# Nanobody variants against an Hpt domain protein

The target is an Hpt domain protein from unclassified Methyloversatilis.

Target sequence: MPPDSDIAANPVIDAVRIDDLRALLGDALDDILRTWLEDAPAGLAAARRAGQAGEPDALIKAIHGVKGSAGNVGAIELSEVSGVLERRLKRADPALDLDAELTRLDTCYTRAACHIRTLIRS

Starting nanobody, numbered sequentially along the chain: EVQLLESGGGEVQPGGSLRLSCAASGFTFSKHDMHWYRQAPGKQREWVSTILTSLRISYAESVKGRFTISRDNAKNTLYLQMSSLRAEDTAVYYCARVDLGDPISTVWGQGTLVTVKP

This is the structural model for those sequences.
């Protein structure tokens, strides 16, 4: 087994941010996390619809929303990958495979949701 | 300028009731979760209650069943109805808009004093 220490990989969850939010918000954090889990898929779906419709301004707006809401709840992997995609969209990167990138965001959401469900106490 | 202004504090006997209000201005009130905190003399500020934009509500265990948070988005006003007040509820009460992305930038009101006399 070759050893592999990938210290450049983004964590799925920013545990420090979650701890700080829990100290500040107490049990309200559980409802905030549940709301994000419920709402984030609609943001990703909106991005996919905008891409399919060839609407670059709507697509950028949807991706910006995903980046912001993910960052707020500590889903740092999803937030950072969304940020990279947003910048590529704004510069109209001709090498961009949009379907592949949106699928990557879906995968990031799934990992984040799995972690966040373990953090909800009530 | 974003501003929060609490009112409704005062002196009450144990078992009494008070209704606190928080007038918000300078932002779109209906788009923000809102919170009540309190700080008793010599203690750290503690979370009391939250009402989300979805209208989901949560309370600290110490106040469940006695306090009711509500909001009126048309009036940009947050409320805390306090009942069955106890001496340990004596504190300065603050409303707050918590910024999840940067909690240090939380907007706090000036506070309103609630004193429950022995």
């Amino acid at each position: 087994m070759p050893p592999d220490s990938d210290i450049a990989a983004n964590p799925v969850i920013d545990a420090v941010r979650i701890d700080d939010l829990r100290a500040l918000l107490g049990d309200a954090l559980d409802d905030i996390l549940r709301t994000w889990l419920e709402d984030a898929p609609a943001g990703l779906a909106a991005a996919r619809r905008a891409g399919q419709a060839g609407e670059p301004d709507a697509l950028i707006k949807a991706i910006h929303g995903v980046k912001g809401s993910a960052g707020n709840v500590g889903a740092i992997e999803l937030s950072e990958v969304s940020g990279v995609l947003e910048r590529r969209l704004k510069r109209a990167d001709p090498a961009l495979d949009l379907d592949a990138e949106l699928t990557r965001l879906d995968t990031c959401y799934t990992r984040a949701a799995c972690h966040i469900r373990t953090l909800i106490r009530s | 300028e974003v501003q929060l202004l609490e009112s409704g504090g005062g002196e009450v006997q144990p078992g009494g009731s008070l209704r606190l209000s928080c007038a918000a201005s300078g932002f779109t009130f209906s788009k923000h979760d809102m919170h009540w905190y309190r700080q008793a003399p010599g203690k750290q500020r503690e979370w009391v209650s939250t009402i989300l934009t979805s209208l989901r509500i949560s309370y600290a265990e110490s106040v469940k069943g006695r306090f009711t948070i509500s909001r009126d988005n048309a009036k940009n006003t947050l409320y805390l109805q306090m009942s069955s007040l106890r001496a340990e509820d004596t504190a300065v009460y603050y409303c707050a808009r918590v910024d999840l992305g940067d909690p240090i930038s939380t907007v706090w009101g000036q506070g309103t004093l609630v004193t429950v006399k022995p």

Nobody has measured binding here: every structure and outcome comes from a computer prediction.

## CDR1 and the CDR3 loop

We begin with two swaps in the nanobody, D33E/D102Q, and the pair comes out ahead in the prediction. In CDR1, position 33 gives up a faint contact with target I32. In CDR3, Q102 grazes target R17, as the aspartate does, and also brushes G71. Nearby, binder I104 settles against target L21, while binder L100 leaves target I32. These small shifts don't tell us which swap matters, and both go into our baseline, the best design so far.

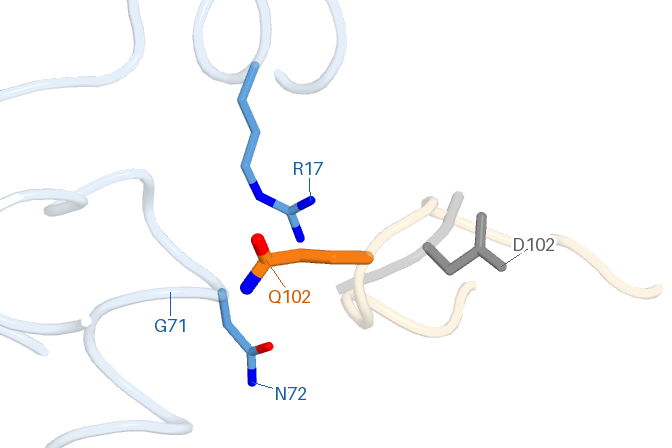
D102Q is shown with the old side chain in gray, the new one in orange, and target R17, G71 and N72 in blue. Only one of the repeated predictions is pictured each time, with dashes for its possible hydrogen bonds; the description keeps to bonds found in a majority of the models.

Next comes L100Y/T106H, both in CDR3, which the calculation strongly disfavors. The tyrosine keeps the backbone hydrogen bond to target R17 and the contact with N72, and adds L21, while the histidine leans on target L24. But in the binder's framework, Y37 stops packing against target L24, and W47 loses target L25 and G26. A bulkier loop may be gaining contacts at the framework's expense.

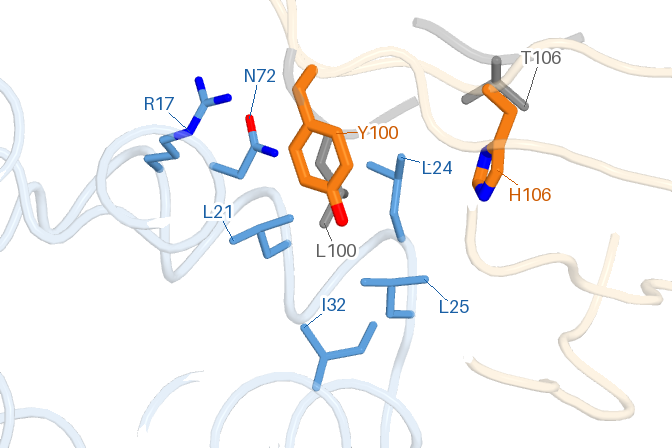
L100Y/T106H appears with target R17, L21, L24, L25, I32 and N72.

With V98L/L100F, the variant falls behind the baseline in the prediction. Leucine at 98 covers the same target residues as valine, L24 and L25. Phenylalanine at 100 reaches target L21 but loses the backbone hydrogen bond to R17. Gains elsewhere, including a hydrogen bond from binder S58 to target D31, don't make up the difference.

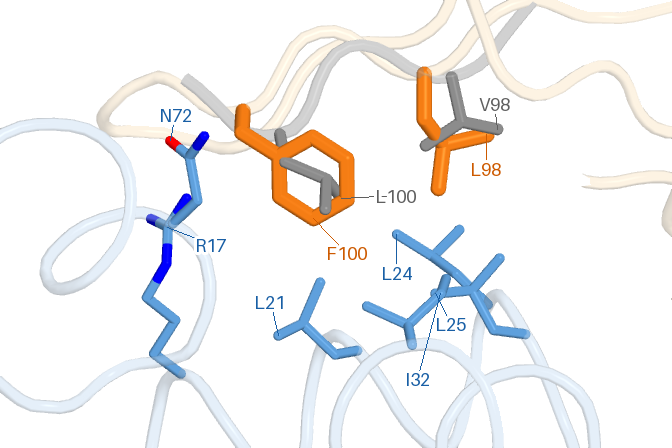
V98L/L100F is drawn among target R17, L21, L24, L25, I32 and N72.

What about L100F/T106A? This pair is also disfavored by the calculation. The ring lies against target L21, L25 and N72, again without the bond to R17, and alanine gives up threonine's glancing contact with target L24. Suspicion falls on the shared phenylalanine, although neither pair isolates it.

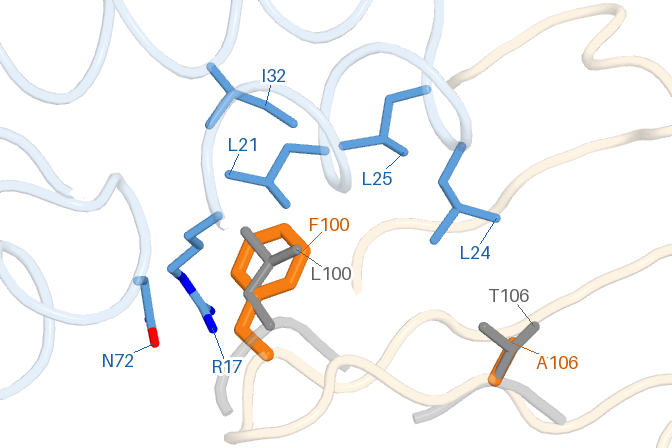
Here is L100F/T106A, with target R17, L21, L24, L25, I32 and N72.

Now take a single CDR3 swap, I104V, which comes out far behind in the prediction. Isoleucine rests on target L21, whereas valine, just one carbon smaller, finds no lasting partner. Other contacts appear, such as binder W108 against target L24, without rescuing the variant. The likely lesson is that position 104 needs enough length to reach the target's hydrophobic surface.

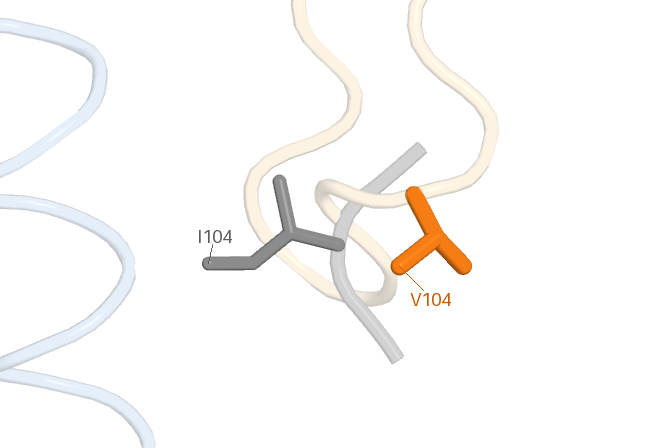
I104V is shown with the old binder laid onto the new pose and no target residue close enough to draw.

At the same position, I104Y comes out about level with the baseline. Tyrosine keeps the contact with target L21 and extends to L24. That fits the idea that reach matters, with little to gain from further bulk, and we stay with isoleucine.

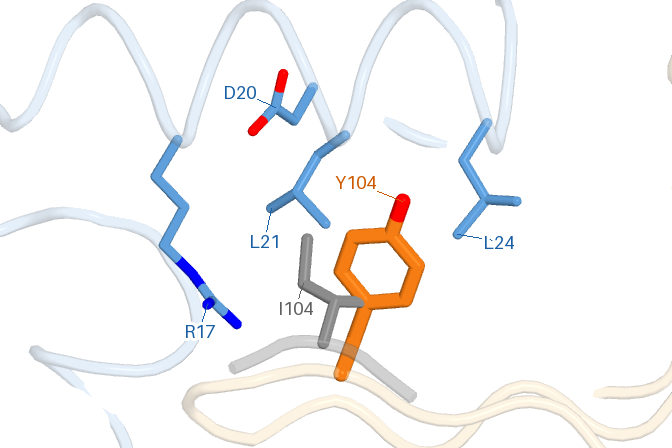
I104Y appears beside target R17, D20, L21 and L24.

Then we have L100F alone, and the calculation disfavors it. The ring touches target L21, L25 and I32 as well as N72, yet the backbone hydrogen bond to R17 is gone. This time the cost belongs to phenylalanine itself. Plausibly, the rigid ring fits only by displacing the loop's backbone, so broader packing need not mean a better design.

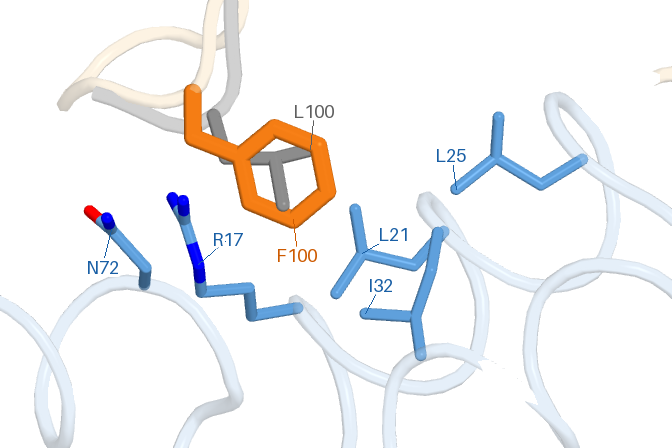
L100F is drawn with target R17, L21, L25, I32 and N72.

Just along the loop, G101E/Q102Y lands far behind in the prediction. In the baseline, the backbone of G101 hydrogen bonds to target R17, with Q102 lightly alongside. The variant cannot be placed reliably on the target, so we have no new contacts to read. Glycine permits turns that other residues resist, which could matter here, but the two swaps aren't separated.

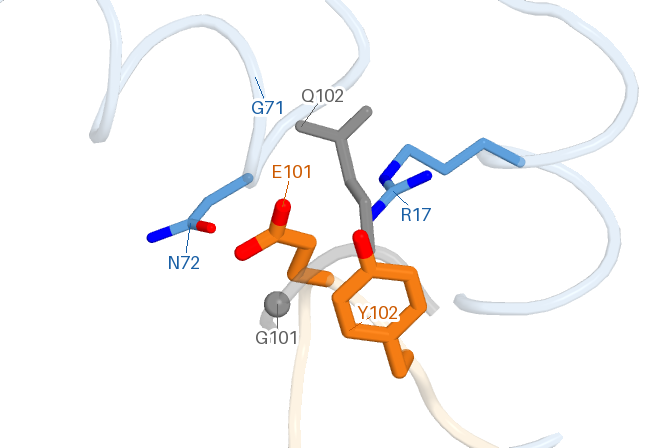
G101E/Q102Y is shown with target R17, G71 and N72.

## Across the three loops

The variant R56I/I104L changes CDR2 and CDR3 together, and it is heavily disfavored by the calculation. In the baseline, R56 forms a salt bridge with target D31, though it also sits near the positive charge of target R34, and I104 meets target L21. No dependable arrangement emerges for the variant. The lost charge, the altered branching at 104, or both could be responsible.

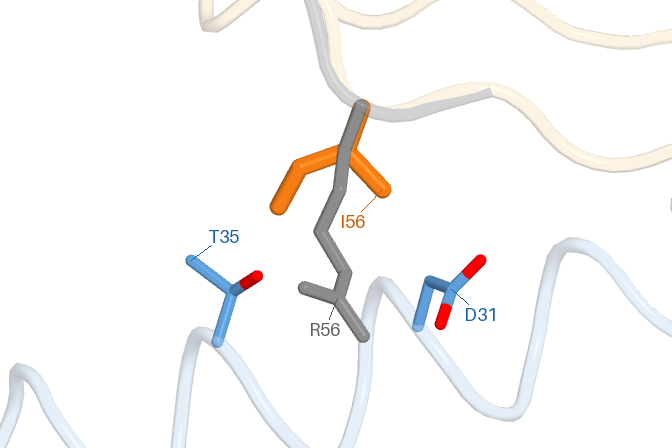
R56I appears near target D31 and T35, with the variant laid onto the earlier design's pose.

Back in CDR3, Q102W is neither favored nor disfavored. Where glutamine only skims the surface, tryptophan spreads over target D14, R17, G71 and I76 and hydrogen bonds to the backbone of G71. The contacts don't explain why all this brings no advantage. Glutamine stays.

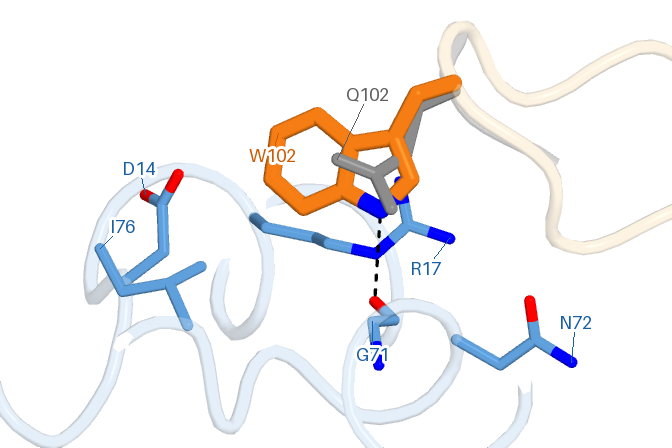
Q102W is drawn among target D14, R17, G71, N72 and I76.

In CDR1, E33D restores the starting residue, and the calculation favors it. Glutamate has no stable partner, while the shorter aspartate just brushes target I32, and binder I104 now also lies against target R17. Such modest changes offer little explanation. Still, we carry D33 forward, and because this new baseline differs from the start only by D102Q, we can now credit that swap with a predicted gain of its own.

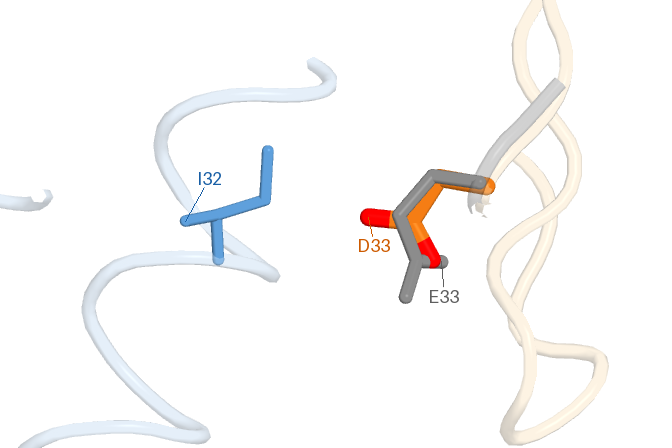
E33D is shown next to target I32.

Moving to CDR2, S58G comes out far behind in the prediction. Serine sits against target A28, a close fit between two small side chains, and glycine loses that contact. Glycine may also loosen the binder's strand, which would help account for so large an effect.

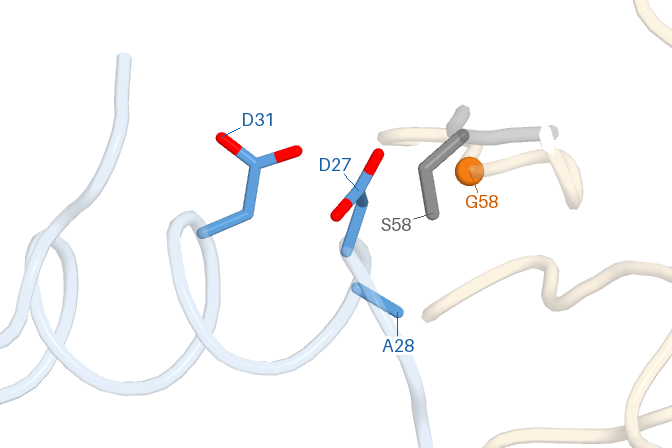
S58G appears with target D27, A28 and D31.

The CDR3 swap L100S is strongly disfavored by the calculation. Leucine provides packing against target N72 and a backbone hydrogen bond to R17; with serine, the complex has no convincing predicted arrangement. Taken with the aromatic variants, this suggests that the site suits a medium-sized aliphatic side chain, and that serine is too small or too polar.

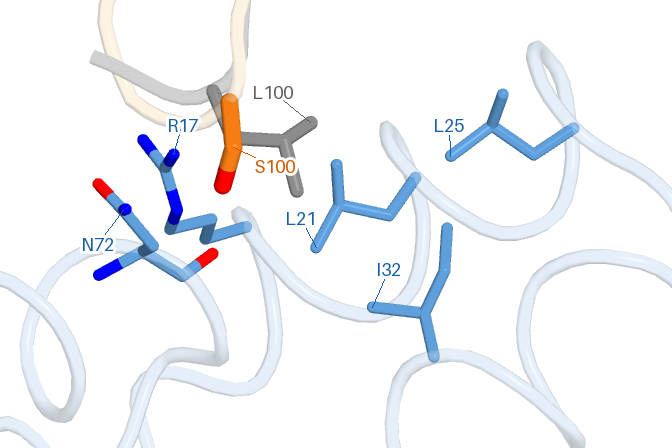
L100S is shown with target R17, L21, L25, I32 and N72, the variant laid onto the earlier design's pose.

Combining swaps in two loops, R56G/L100F finishes far behind in the prediction. Glycine gives up the arginine's packing against target D31. Phenylalanine once more touches target L21 and N72 without the bond to R17, and the whole binder shifts on the target. The drop is larger than for L100F alone on the previous baseline, hinting that removing R56 carries its own cost.

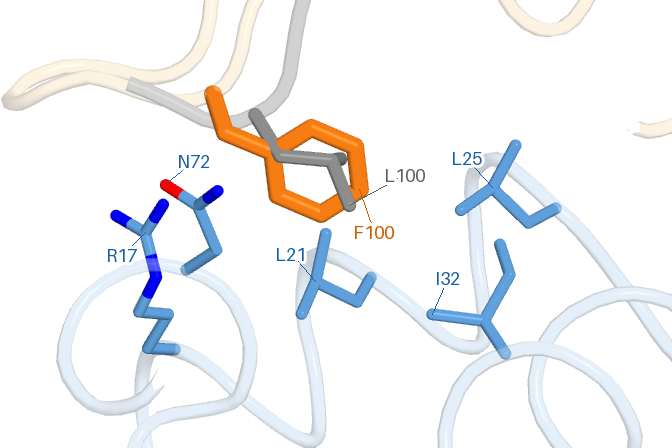
The L100F swap of this pair is drawn with target R17, L21, L25, I32 and N72.

## CDR2 and the helix facing it

With Y59K, the prediction is essentially unchanged. Tyrosine and lysine alike make only passing contact with target D27. We might expect lysine to pair with that aspartate, but no salt bridge appears, and the baseline keeps its tyrosine.

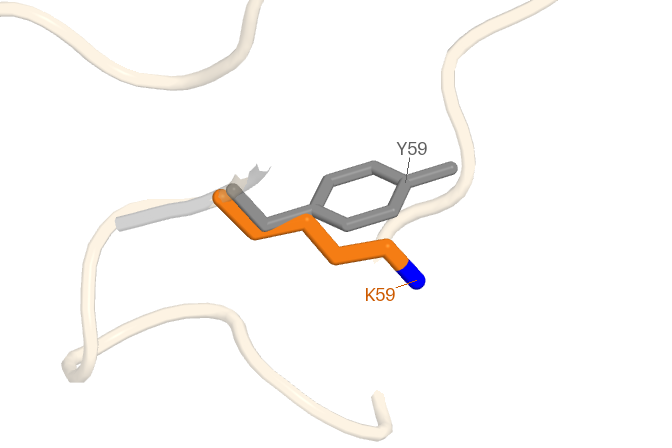
Y59K is shown with no target residue near enough to draw.

A few residues away, S54N comes out ahead in the prediction. Serine has no consistent contact with the target, whereas asparagine hydrogen bonds to target T35. Its longer side chain, ending in an amide, probably spans a gap that serine cannot. This variant becomes the baseline.

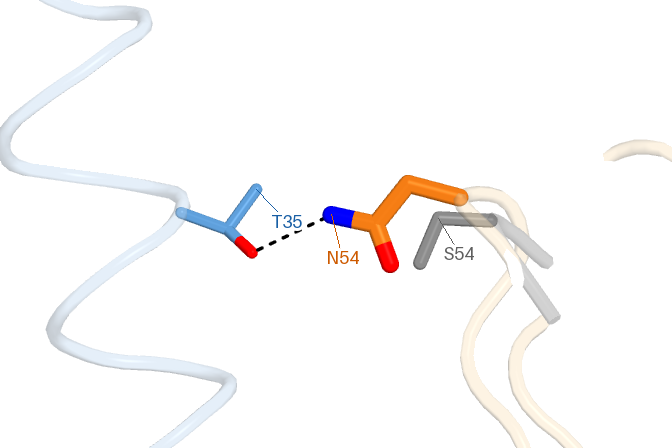
S54N appears beside target T35.

On that baseline, R56L/G101D is sharply disfavored by the calculation. Here the arginine lies along target D31, hydrogen bonds to T35 and forms a salt bridge with E38. Leucine can make neither polar interaction and merely grazes target D31 and T35. Aspartate at 101 keeps the backbone bond to target R17, but binder I104 comes away from target R17 and L21. Both loops lose contacts, so we can't assign the drop to either swap.

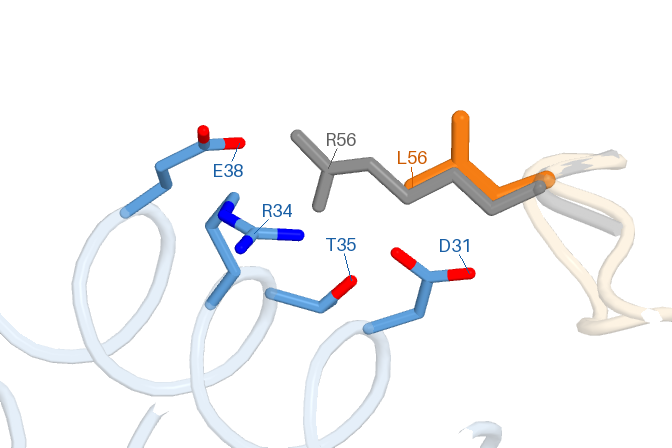
R56L is drawn with target D31, R34, T35 and E38.

## The whole interface

The best design overall carries S54N/D102Q. It comes out far ahead of the start in the prediction, with a confidently modelled interface.

Its sequence is: EVQLLESGGGEVQPGGSLRLSCAASGFTFSKHDMHWYRQAPGKQREWVSTILTNLRISYAESVKGRFTISRDNAKNTLYLQMSSLRAEDTAVYYCARVDLGQPISTVWGQGTLVTVKP

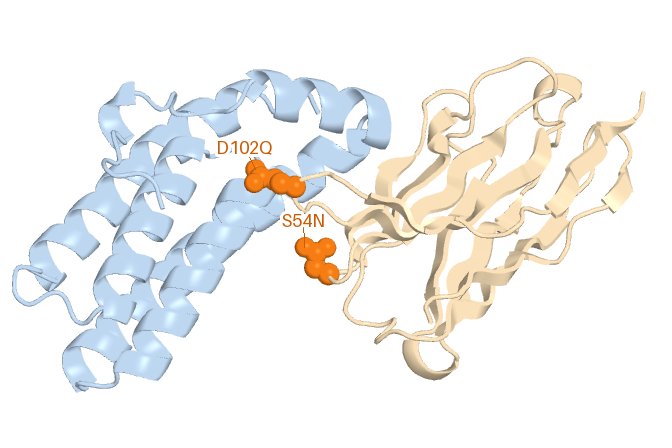
The whole complex is shown with the target in pale blue, the binder in pale orange, and the side chains changed by S54N/D102Q as orange spheres.

So what does this target want from a binder? The predictions favor hydrophobic cover for its leucines L21, L24 and L25, supplied by the binder's framework aromatics Y37 and W47 and by V98 and I104 in CDR3. Position 104 appears to need reach: isoleucine or tyrosine serves, while valine falls short. Leucine is preferred at 100 and glycine is retained at 101, both hydrogen bonding through their backbones to target R17. At 102, glutamine is favored over aspartate, and tryptophan does about as well as glutamine.

In CDR2, the favored design sets small side chains, T50 and S58, against target A28, and L52 against target D31 and I32. Longer polar residues follow the target's helix, with binder N54 reaching target T35 and binder R56 reaching target T35 and E38.

The predictions argue against phenylalanine or serine at binder position 100, valine at 104 and glycine at 58. Variants that replace R56 or G101, or put tyrosine at 100, also fall far behind, although each carries a second swap. Added bulk brings no predicted gain merely by touching more of the target; the calculation favors keeping the hydrophobic cover and backbone hydrogen bonds intact while adding a well-placed polar contact.